# Design review: a minibinder against a glutamine amidotransferase domain-containing protein

The target is a glutamine amidotransferase domain-containing protein from Alphaproteobacteria; the sequence shown may be one domain of it.

Target sequence: MHILYLVNALDSPPGVLLDEATRMGASATQIDTVNGRDMGSGDARGVPEAADDFDALVVLGGVMGVYEADKYPFIEESKRLVRHFHDKGKPVMGVCLGSQIVASAFGAPVYRMKEKLSAQEEWGFVPQTWEPAAADDKLLHDAAPELRTMHWHGDTFDLPAEAVRLSTRETCPNQSFRIGEKTYAFQFHLEVTREILDGWSVFRAKALDVPRAEIEKLIEPQIEASLGAQEEFARRTMRRWMELAQK

Starting binder, a 71-residue minibinder: MRSNFTELYRLFVRILAMPADDVSDDDWRELYRAMYPDGDPDSPAFREFLRRARENFDDPYRIMEALARAR

Computed backbone of the complex, before any changes:
Amino acid sequence: MHILYLVNALDSPPGVLLDEATRMGASATQIDTVNGRDMGSGDARGVPEAADDFDALVVLGGVMGVYEADKYPFIEESKRLVRHFHDKGKPVMGVCLGSQIVASAFGAPVYRMKEKLSAQEEWGFVPQTWEPAAADDKLLHDAAPELRTMHWHGDTFDLPAEAVRLSTRETCPNQSFRIGEKTYAFQFHLEVTREILDGWSVFRAKALDVPRAEIEKLIEPQIEASLGAQEEFARRTMRRWMELAQK
Amino acid sequence: MRSNFTELYRLFVRILAMPADDVSDDDWRELYRAMYPDGDPDSPAFREFLRRARENFDDPYRIMEALARAR
């Protein structure tokens, strides 16, 4: 099984989603979408035009907005590739920016939360409300009601007309959805590890112009309480998602 | 061994966790070489990256943008 990862930013490595796939014996291609590079070989390589050489697609996060497609050619390229995987019956998973790219690939608008919602961002480990449809979902049917998922985003989307919403939150209604049987989108960061989160504390402290310790005071208790359960959920979800490629 | 995103992430985080005055030109060269193994760290492209990285030390996204352009 060979999985394609679209990696859109240096601060957004594939984390658990690559680690679990590797543990299960999958091979991987990682494309640096902004620089047009294959991260394994170092060769020039953009976003592939077709799904033919791959069994499944993961689209990772990044700081870009989908509405910045004129500045970032990978956005429209990624949307086309998502549709190609979907139309070929191959699994797709979008995370954070990747979920917004999936939503946009299926015609849904993507916008800043502050344009439509009272909250301007979601940051930290926050609870998901699982929709009734999740109880019958091949990936999510046993998601714990008390699960807290890691968020860091300021953009959101309307739900695509074809989508089944799988989870919601009052402050940001569209949290996760499925299109068809094999295309999944998660607004939260399914991929995070302790190492990723430690680095994100540095990035967030700089972005807010505050000491790193202020960020750590807020996030460390949440990591202690919630990361273990989320990692187990992420590994299980990734395994089940990979099984969709095997029919 | 070829660079991957995990190693690039670790290098970037390490640099940004340091006080700005403690980050040497060689620290930035290590990140640059990890991104561009065949790149010339004595080039005008590297020197422009270095200048922008130092100017924007408190804005990781501007540093990432500068690195992306520094071929």
């Amino acid at each position: 099984m060979h999985i394609l990862y679209l990696v859109n930013a240096l601060d957004s490595p594939p984390g658990v989603l690559l680690d679990e796939a590797t543990r299960m014996g999958a091979s991987a291609t990682q494309i640096d979408t902004v620089n047009g590079r294959d991260m394994g070989s170092g060769d020039a390589r953009g976003v592939p035009e077709a799904a033919d050489d791959f069994d499944a697609l993961v689209v990772l996060g990044g700081v870009m907005g989908v509405y910045e497609a004129d500045k970032y050619p990978f956005i429209e390229e990624s949307k086309r590739l998502v549709r190609h995987f979907h139309d070929k019956g191959k699994p797709v998973m979008g995370v954070c920016l990747g979920s917004q790219i999936v939503a946009s690939a299926f015609g849904a608008p993507v916008y800043r939360m502050k344009e439509k919602l009272s909250a301007q961002e979601e940051w930290g480990f926050v609870p998901q409300t699982w929709e009734p449809a999740a109880a019958d979902d091949k990936l999510l049917h046993d998601a714990a009601p008390e699960l807290r998922t890691m968020h860091w985003h300021g953009d959101t989307f309307d739900l695509p007309a074809e989508a089944v919403r799988l989870s919601t939150r009052e402050t940001c209604p569209n949290q996760s959805f499925r299109i068809g049987e094999k295309t999944y989108a998660f607004q939260f960061h399914l991929e995070v590890t302790r190492e990723i989160l430690d680095g994100w504390s540095v990035f967030r402290a700089k972005a807010l112009d505050v000491p790193r310790a202020e960020i750590e005071k807020l996030i460390e208790p949440q990591i202690e309480a919630s990361l273990g359960a989320q990692e187990e959920f992420a590994r299980r979800t990734m395994r089940r998602w990979m099984e969709l490629a095997q029919k | 061994m070829r660079s991957n995103f995990t190693e690039l992430y670790r290098l970037f985080v390490r640099i940004l966790a340091m006080p700005a005055d403690d980050v040497s030109d060689d620290d930035w060269r290590e990140l640059y070489r990890a991104m561009y193994p065949d790149g010339d760290p004595d080039s005008p492209a590297f020197r422009e990256f270095l200048r922008r990285a130092r100017e924007n030390f408190d804005d990781p996204y501007r540093i990432m943008e500068a690195l992306a352009r520094a071929r």

The complex structures and the verdicts on each change are all computed; nothing here has been measured in a laboratory.

## Trial 1: R2S/R10Y

The first trial changes two binder arginines, R2 in the N-terminal loop and R10 on helix 1. The pair is predicted to destabilize the complex, so the starting design stays the reference. Originally, the R2 side chain hydrogen-bonds to the backbone of target G40 and lies against G40 and S41, while R10 forms a salt bridge with target E195. Neither S2 nor Y10 keeps a steady contact with the target. Losing the charge pairing with E195 is a plausible cause, but the two changes are not separated.

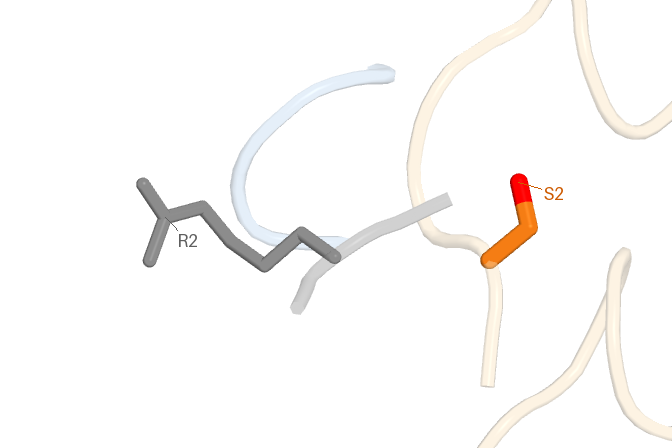
Close-up of R2S, with the old side chain in gray and the new one in orange; target residues would be blue, but none is close enough to be drawn. Throughout, dashed lines are the polar contacts of just the one model drawn; the discussion ignores those that don't recur across predictions.

## Trial 2: F5R/E65Y

This trial changes F5 on helix 1 and E65 on helix 4. The predicted effect is negative, and neither change is kept. In the reference, F5 sits among target residues V7, A9, L10, D32 and M39, and E65 forms a salt bridge with target K71. R5 keeps contact with L10 and M39 and hydrogen-bonds to the backbone of A9, but loses the rest. Y65 swaps the salt bridge for contact with target Y72. A likely reason is that a charged side chain suits the largely nonpolar surroundings of position 5 poorly, though the loss at position 65 may matter as much.

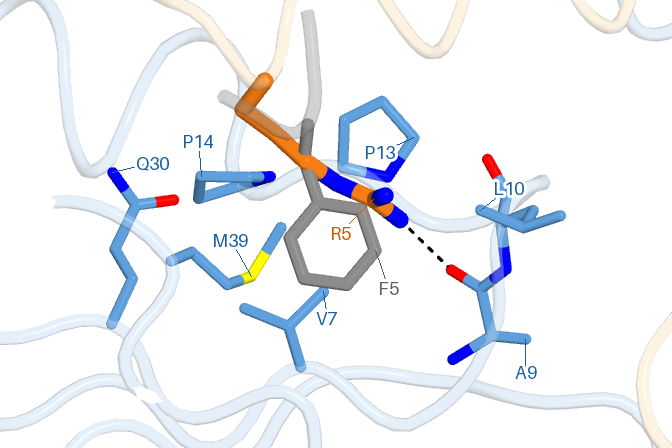
Close-up of F5R, with target residues V7, A9, L10, P13, P14, Q30 and M39.

## Trial 3: Y9F

A single change removes the hydroxyl of Y9, in the middle of helix 1. Y9F is predicted to stabilize the complex and is carried forward. Y9 lies against target D11, P13, I196, W200 and F203, and its side chain hydrogen-bonds to the backbone of I196 and W200. F9 gives up those hydrogen bonds, keeps every packing contact and adds G199. The inference is that, in this mostly nonpolar setting, an aromatic ring without a polar group is the better fit. Since nothing else changes, the effect belongs to this substitution.

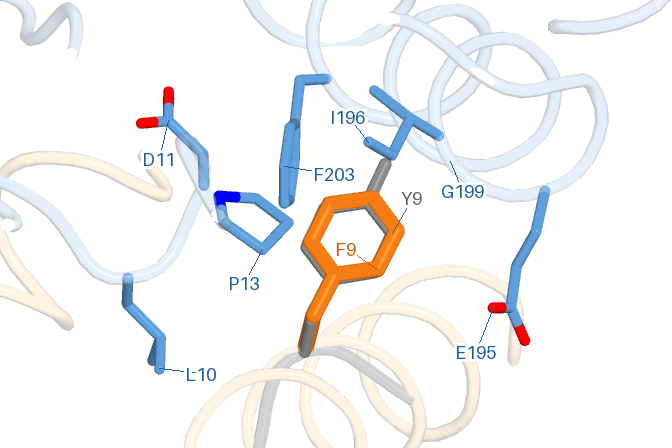
Close-up of Y9F, with target residues L10, D11, P13, E195, I196, G199 and F203.

## Trial 4: F5A/R71Q

Position 5 is changed again, together with R71 at the C-terminal end. The calculation favors the pair, and both changes join the reference. A5 still touches target V7, P13 and M39, gives up D32, and now makes a hydrogen bond from its own backbone to Q30. R71 had hydrogen-bonded through its side chain to the backbone of target N35; Q71 has only a slight contact there. A small nonpolar residue may suit position 5 better than a bulky one, but the trial does not show which change earns the gain.

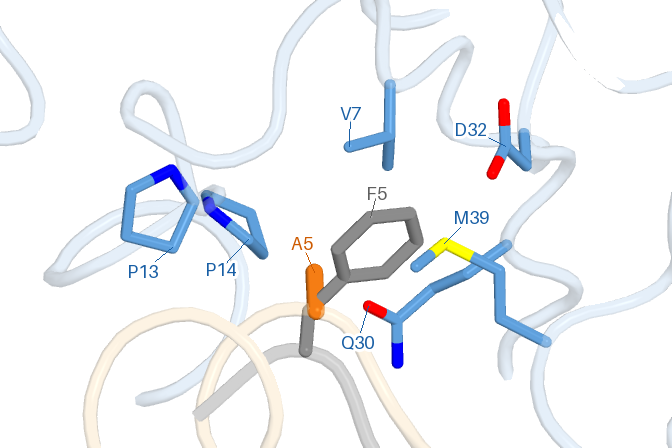
Close-up of F5A, with target residues V7, P13, P14, Q30, D32 and M39.

## Trial 5: L8F/F12T/A68F

Two helix 1 positions and one on helix 4 change together. The modelled interaction gets much weaker, and the reference stands. F8 keeps L8's contact with target L10 and adds M39. F68 replaces an alanine that only grazed V34 and N35, and it reaches A9, L10, V34 and M64. T12, however, keeps F203 but loses the contact F12 had with L10. The smaller, more polar threonine may be what hurts, since the other two positions gain contacts, but the three changes cannot be told apart.

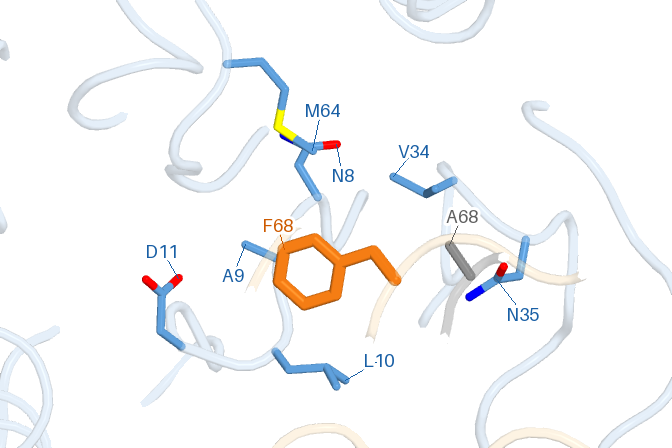
Close-up of A68F, with target residues N8, A9, L10, D11, V34, N35 and M64.

## Trial 6: R2Y

Only the N-terminal loop changes here. The calculation sees no real difference, and R2 is retained. In the current reference, R2 makes only slight contact with target G40. Y2 settles against G40, S41 and G42, and its side chain hydrogen-bonds to the backbone of S41. These added contacts bring no predicted benefit, and the contacts alone do not explain why.

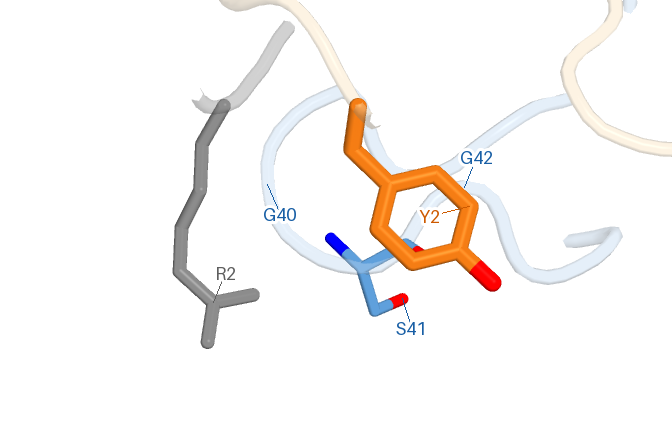
Close-up of R2Y, with target residues G40, S41 and G42.

## Trial 7: S3A/S43G

Two serines lose their hydroxyl groups, S3 in the N-terminal loop and S43 in a loop farther along. The predicted effect is negligible, and neither change is carried forward. S3 only grazes target M39 and G40, and A3 has no steady contact. Position 43 does not touch the target before or after. With so little interface involved, a flat result is unsurprising.

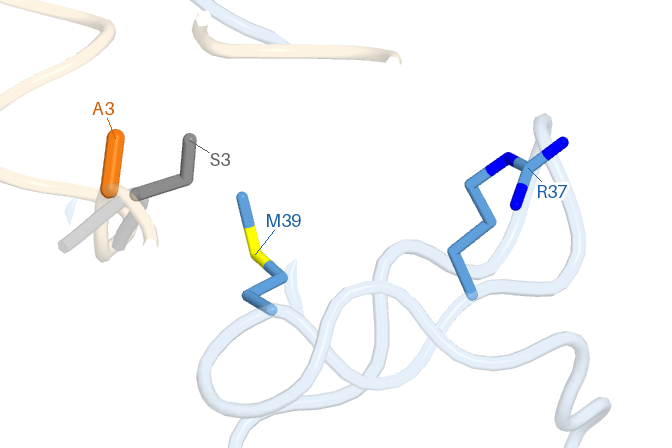
Close-up of S3A, with target residues R37 and M39.

## Trial 8: L8M/V13G/E65D

Two helix 1 residues and the helix 4 acid change together. The trio is disfavored by the calculation, leaving the reference unchanged. M8 holds the same contact with target L10 that L8 had. V13 lies against G199 and F203, whereas G13 has only a faint contact with F203. D65 keeps the negative charge but no longer reaches K71, plausibly because its side chain is shorter. Lost packing at 13 and the lost salt bridge at 65 are both candidate causes.

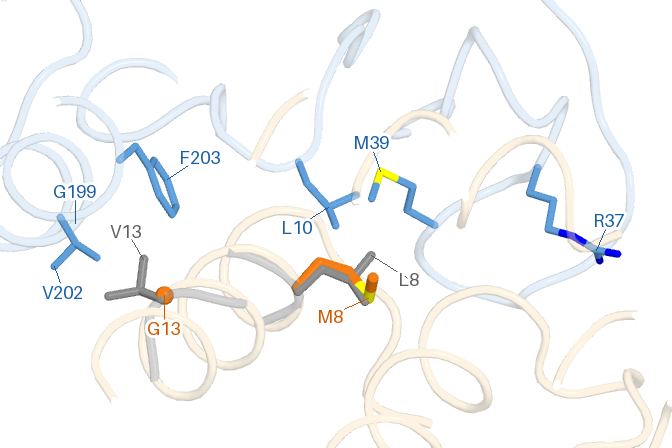
Close-up of L8M and V13G, with target residues L10, R37, M39, G199, V202 and F203.

## Trial 9: A5Y/F9Y/V13A

Three helix 1 positions change, with F9Y restoring the original tyrosine. Together they are predicted to destabilize the complex strongly, and none is kept. Y5 gains contact with target A9 and L10 but loses the backbone hydrogen bond to Q30. Y9 regains its side-chain hydrogen bonds to the backbone of I196 and W200 while losing touch with E195. A13 keeps F203 but not G199. The loss at position 9 agrees with trial 3, where the hydroxyl was also the poorer choice; how the rest of the damage divides is unknown.

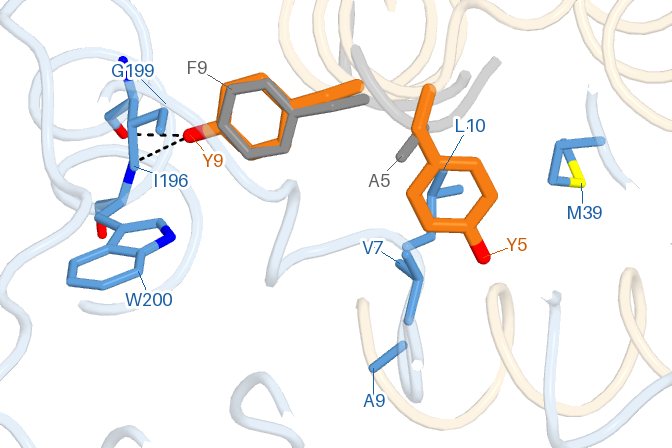
Close-up of F9Y and A5Y, with target residues V7, A9, L10, M39, I196, G199 and W200.

## Trial 10: R2Y/L50V

R2Y returns, now with a change to L50 on helix 3. The modelled interaction is essentially unchanged, and the reference keeps both original residues. Y2 rests against target G42 this time, without the hydrogen bond seen in trial 6. Position 50 has no steady target contact in either form, so trimming it would be expected to do little at the interface directly.

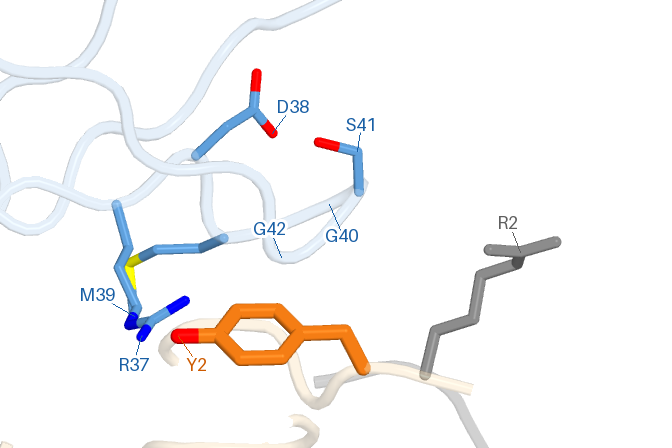
Close-up of R2Y, with target residues R37, D38, M39, G40, S41 and G42.

## Trial 11: S3A

This trial tests S3A on its own. It is predicted to be neutral and is not carried forward. S3 lightly touches target M39 and G40; A3 instead lightly touches L18 and Q30. Trading one set of weak contacts for another fits the absence of any clear effect.

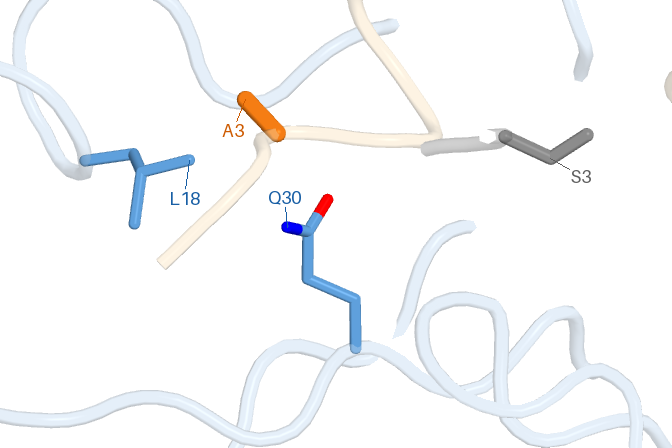
Close-up of S3A, with the old binder laid onto the new pose and target residues L18 and Q30.

## Trial 12: S3A/M35K/Y36F

S3A is combined with changes to M35 on helix 2 and Y36 in the loop after it. The predicted effect is positive, and all three changes enter the reference. M35 had lain against target L10; K35 instead forms a salt bridge with D32 and a hydrogen bond with N35. Y36 had hydrogen-bonded to N35, while F36 drops that bond and packs against N35 and R37. Because S3A alone is neutral, the gain probably comes from positions 35 and 36, with the new charge pairing a reasonable but unisolated explanation.

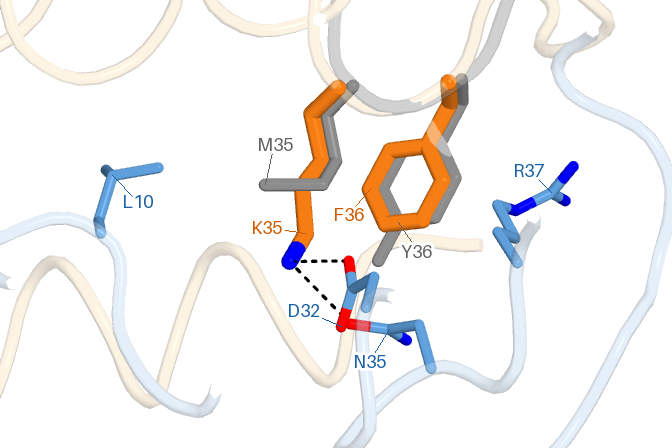
Close-up of M35K and Y36F, with target residues L10, D32, N35 and R37.

## Trial 13: L8T/F12R/D58E

Two nonpolar helix 1 residues become polar or charged, and a loop aspartate becomes glutamate. The calculation strongly disfavors the set, and it is dropped. Yet T8 still touches target L10, R12 still touches L10 and F203, and E58 keeps the salt bridge with K206. The direct contacts therefore do not account for the result. Placing polarity and charge against nonpolar residues is a plausible cause, though not a demonstrated one.

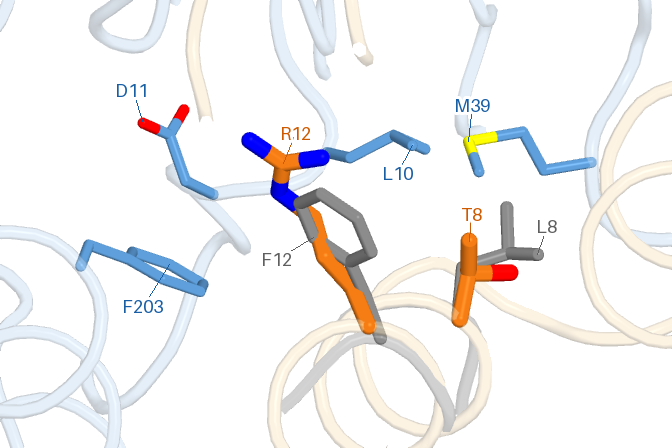
Close-up of F12R and L8T, with target residues L10, D11, M39 and F203.

## Trial 14: A3G/F36H/Y61S

The changes fall in two loop positions and on helix 4. The computed interaction stays about level, and the reference is retained. G3 touches target M39 as lightly as A3 did. H36 has only slight contact with N35 and loses R37, and S61 merely grazes V63, where Y61 had packed. These lost contacts may each be worth little, or small effects may cancel.

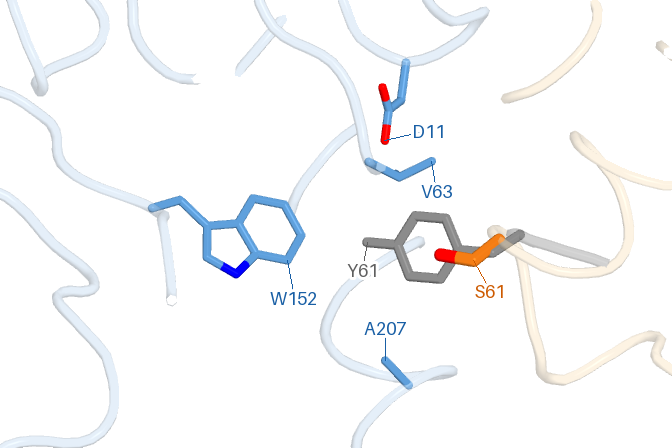
Close-up of Y61S, with target residues D11, V63, W152 and A207.

## Trial 15: F9I/L31E

The last trial changes F9 on helix 1 and L31 on helix 2. The pair is predicted to destabilize the complex severely, and neither is kept. F9 touches target D11, P13, E195, I196, G199, W200 and F203, while L31 only brushes L10. The variant's placement on the target is too uncertain for its contacts to be read. Losing the aromatic ring at position 9 may be responsible, but L31E could contribute.

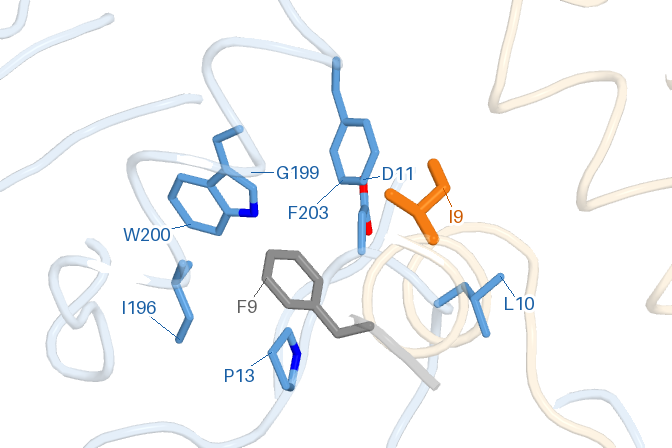
Close-up of F9I, with the variant laid onto the earlier design's pose and target residues L10, D11, P13, I196, G199, W200 and F203.

## The best design

The overall best is the reference set in trial 12. It carries S3A, F5A, Y9F, M35K, Y36F and R71Q, and is predicted to bind far better than the start.

Final binder: MRANATELFRLFVRILAMPADDVSDDDWRELYRAKFPDGDPDSPAFREFLRRARENFDDPYRIMEALARAQ

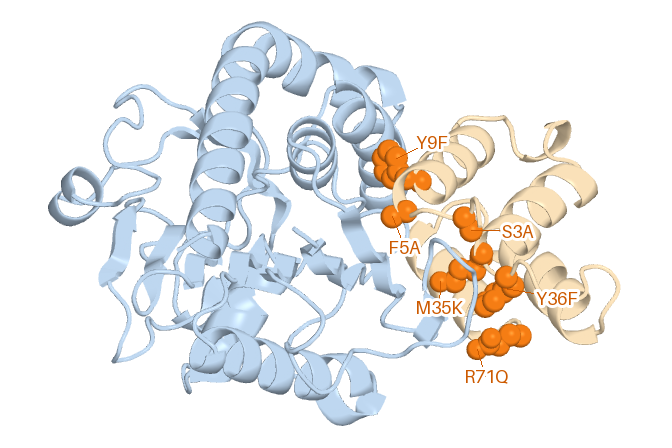
The whole final complex, with the target in pale blue, the binder in pale orange and the side chains that differ from the start as orange spheres.

## What this target wants from a binder

The predictions favor a mostly nonpolar helix 1 laid against target L10, P13, G199, W200 and F203. Position 9 is the clearest case: phenylalanine beats tyrosine when tested alone, and isoleucine appears only in a strongly disfavored pair. Positions 8, 12 and 13 are best left as leucine, phenylalanine and valine, since every replacement tried belongs to a losing combination, though none is tested alone. At position 5, alanine appears in a favored pair, while arginine and tyrosine appear only in disfavored sets.

Around this core, charge matching looks useful. The best design pairs R10 with target E195, K35 with D32, D58 with K206 and E65 with K71. Both trials that break the E65 pairing lose ground, as does the one that removes R10, but always alongside other changes.

Positions 2 and 3 are more forgiving: R2Y and S3A are each neutral alone. Positions 36 and 61 also seem tolerant, on the evidence of one combined trial. The main things to avoid are polar or charged residues in the helix 1 core, and the assumption that an added contact or hydrogen bond must improve the predicted binding.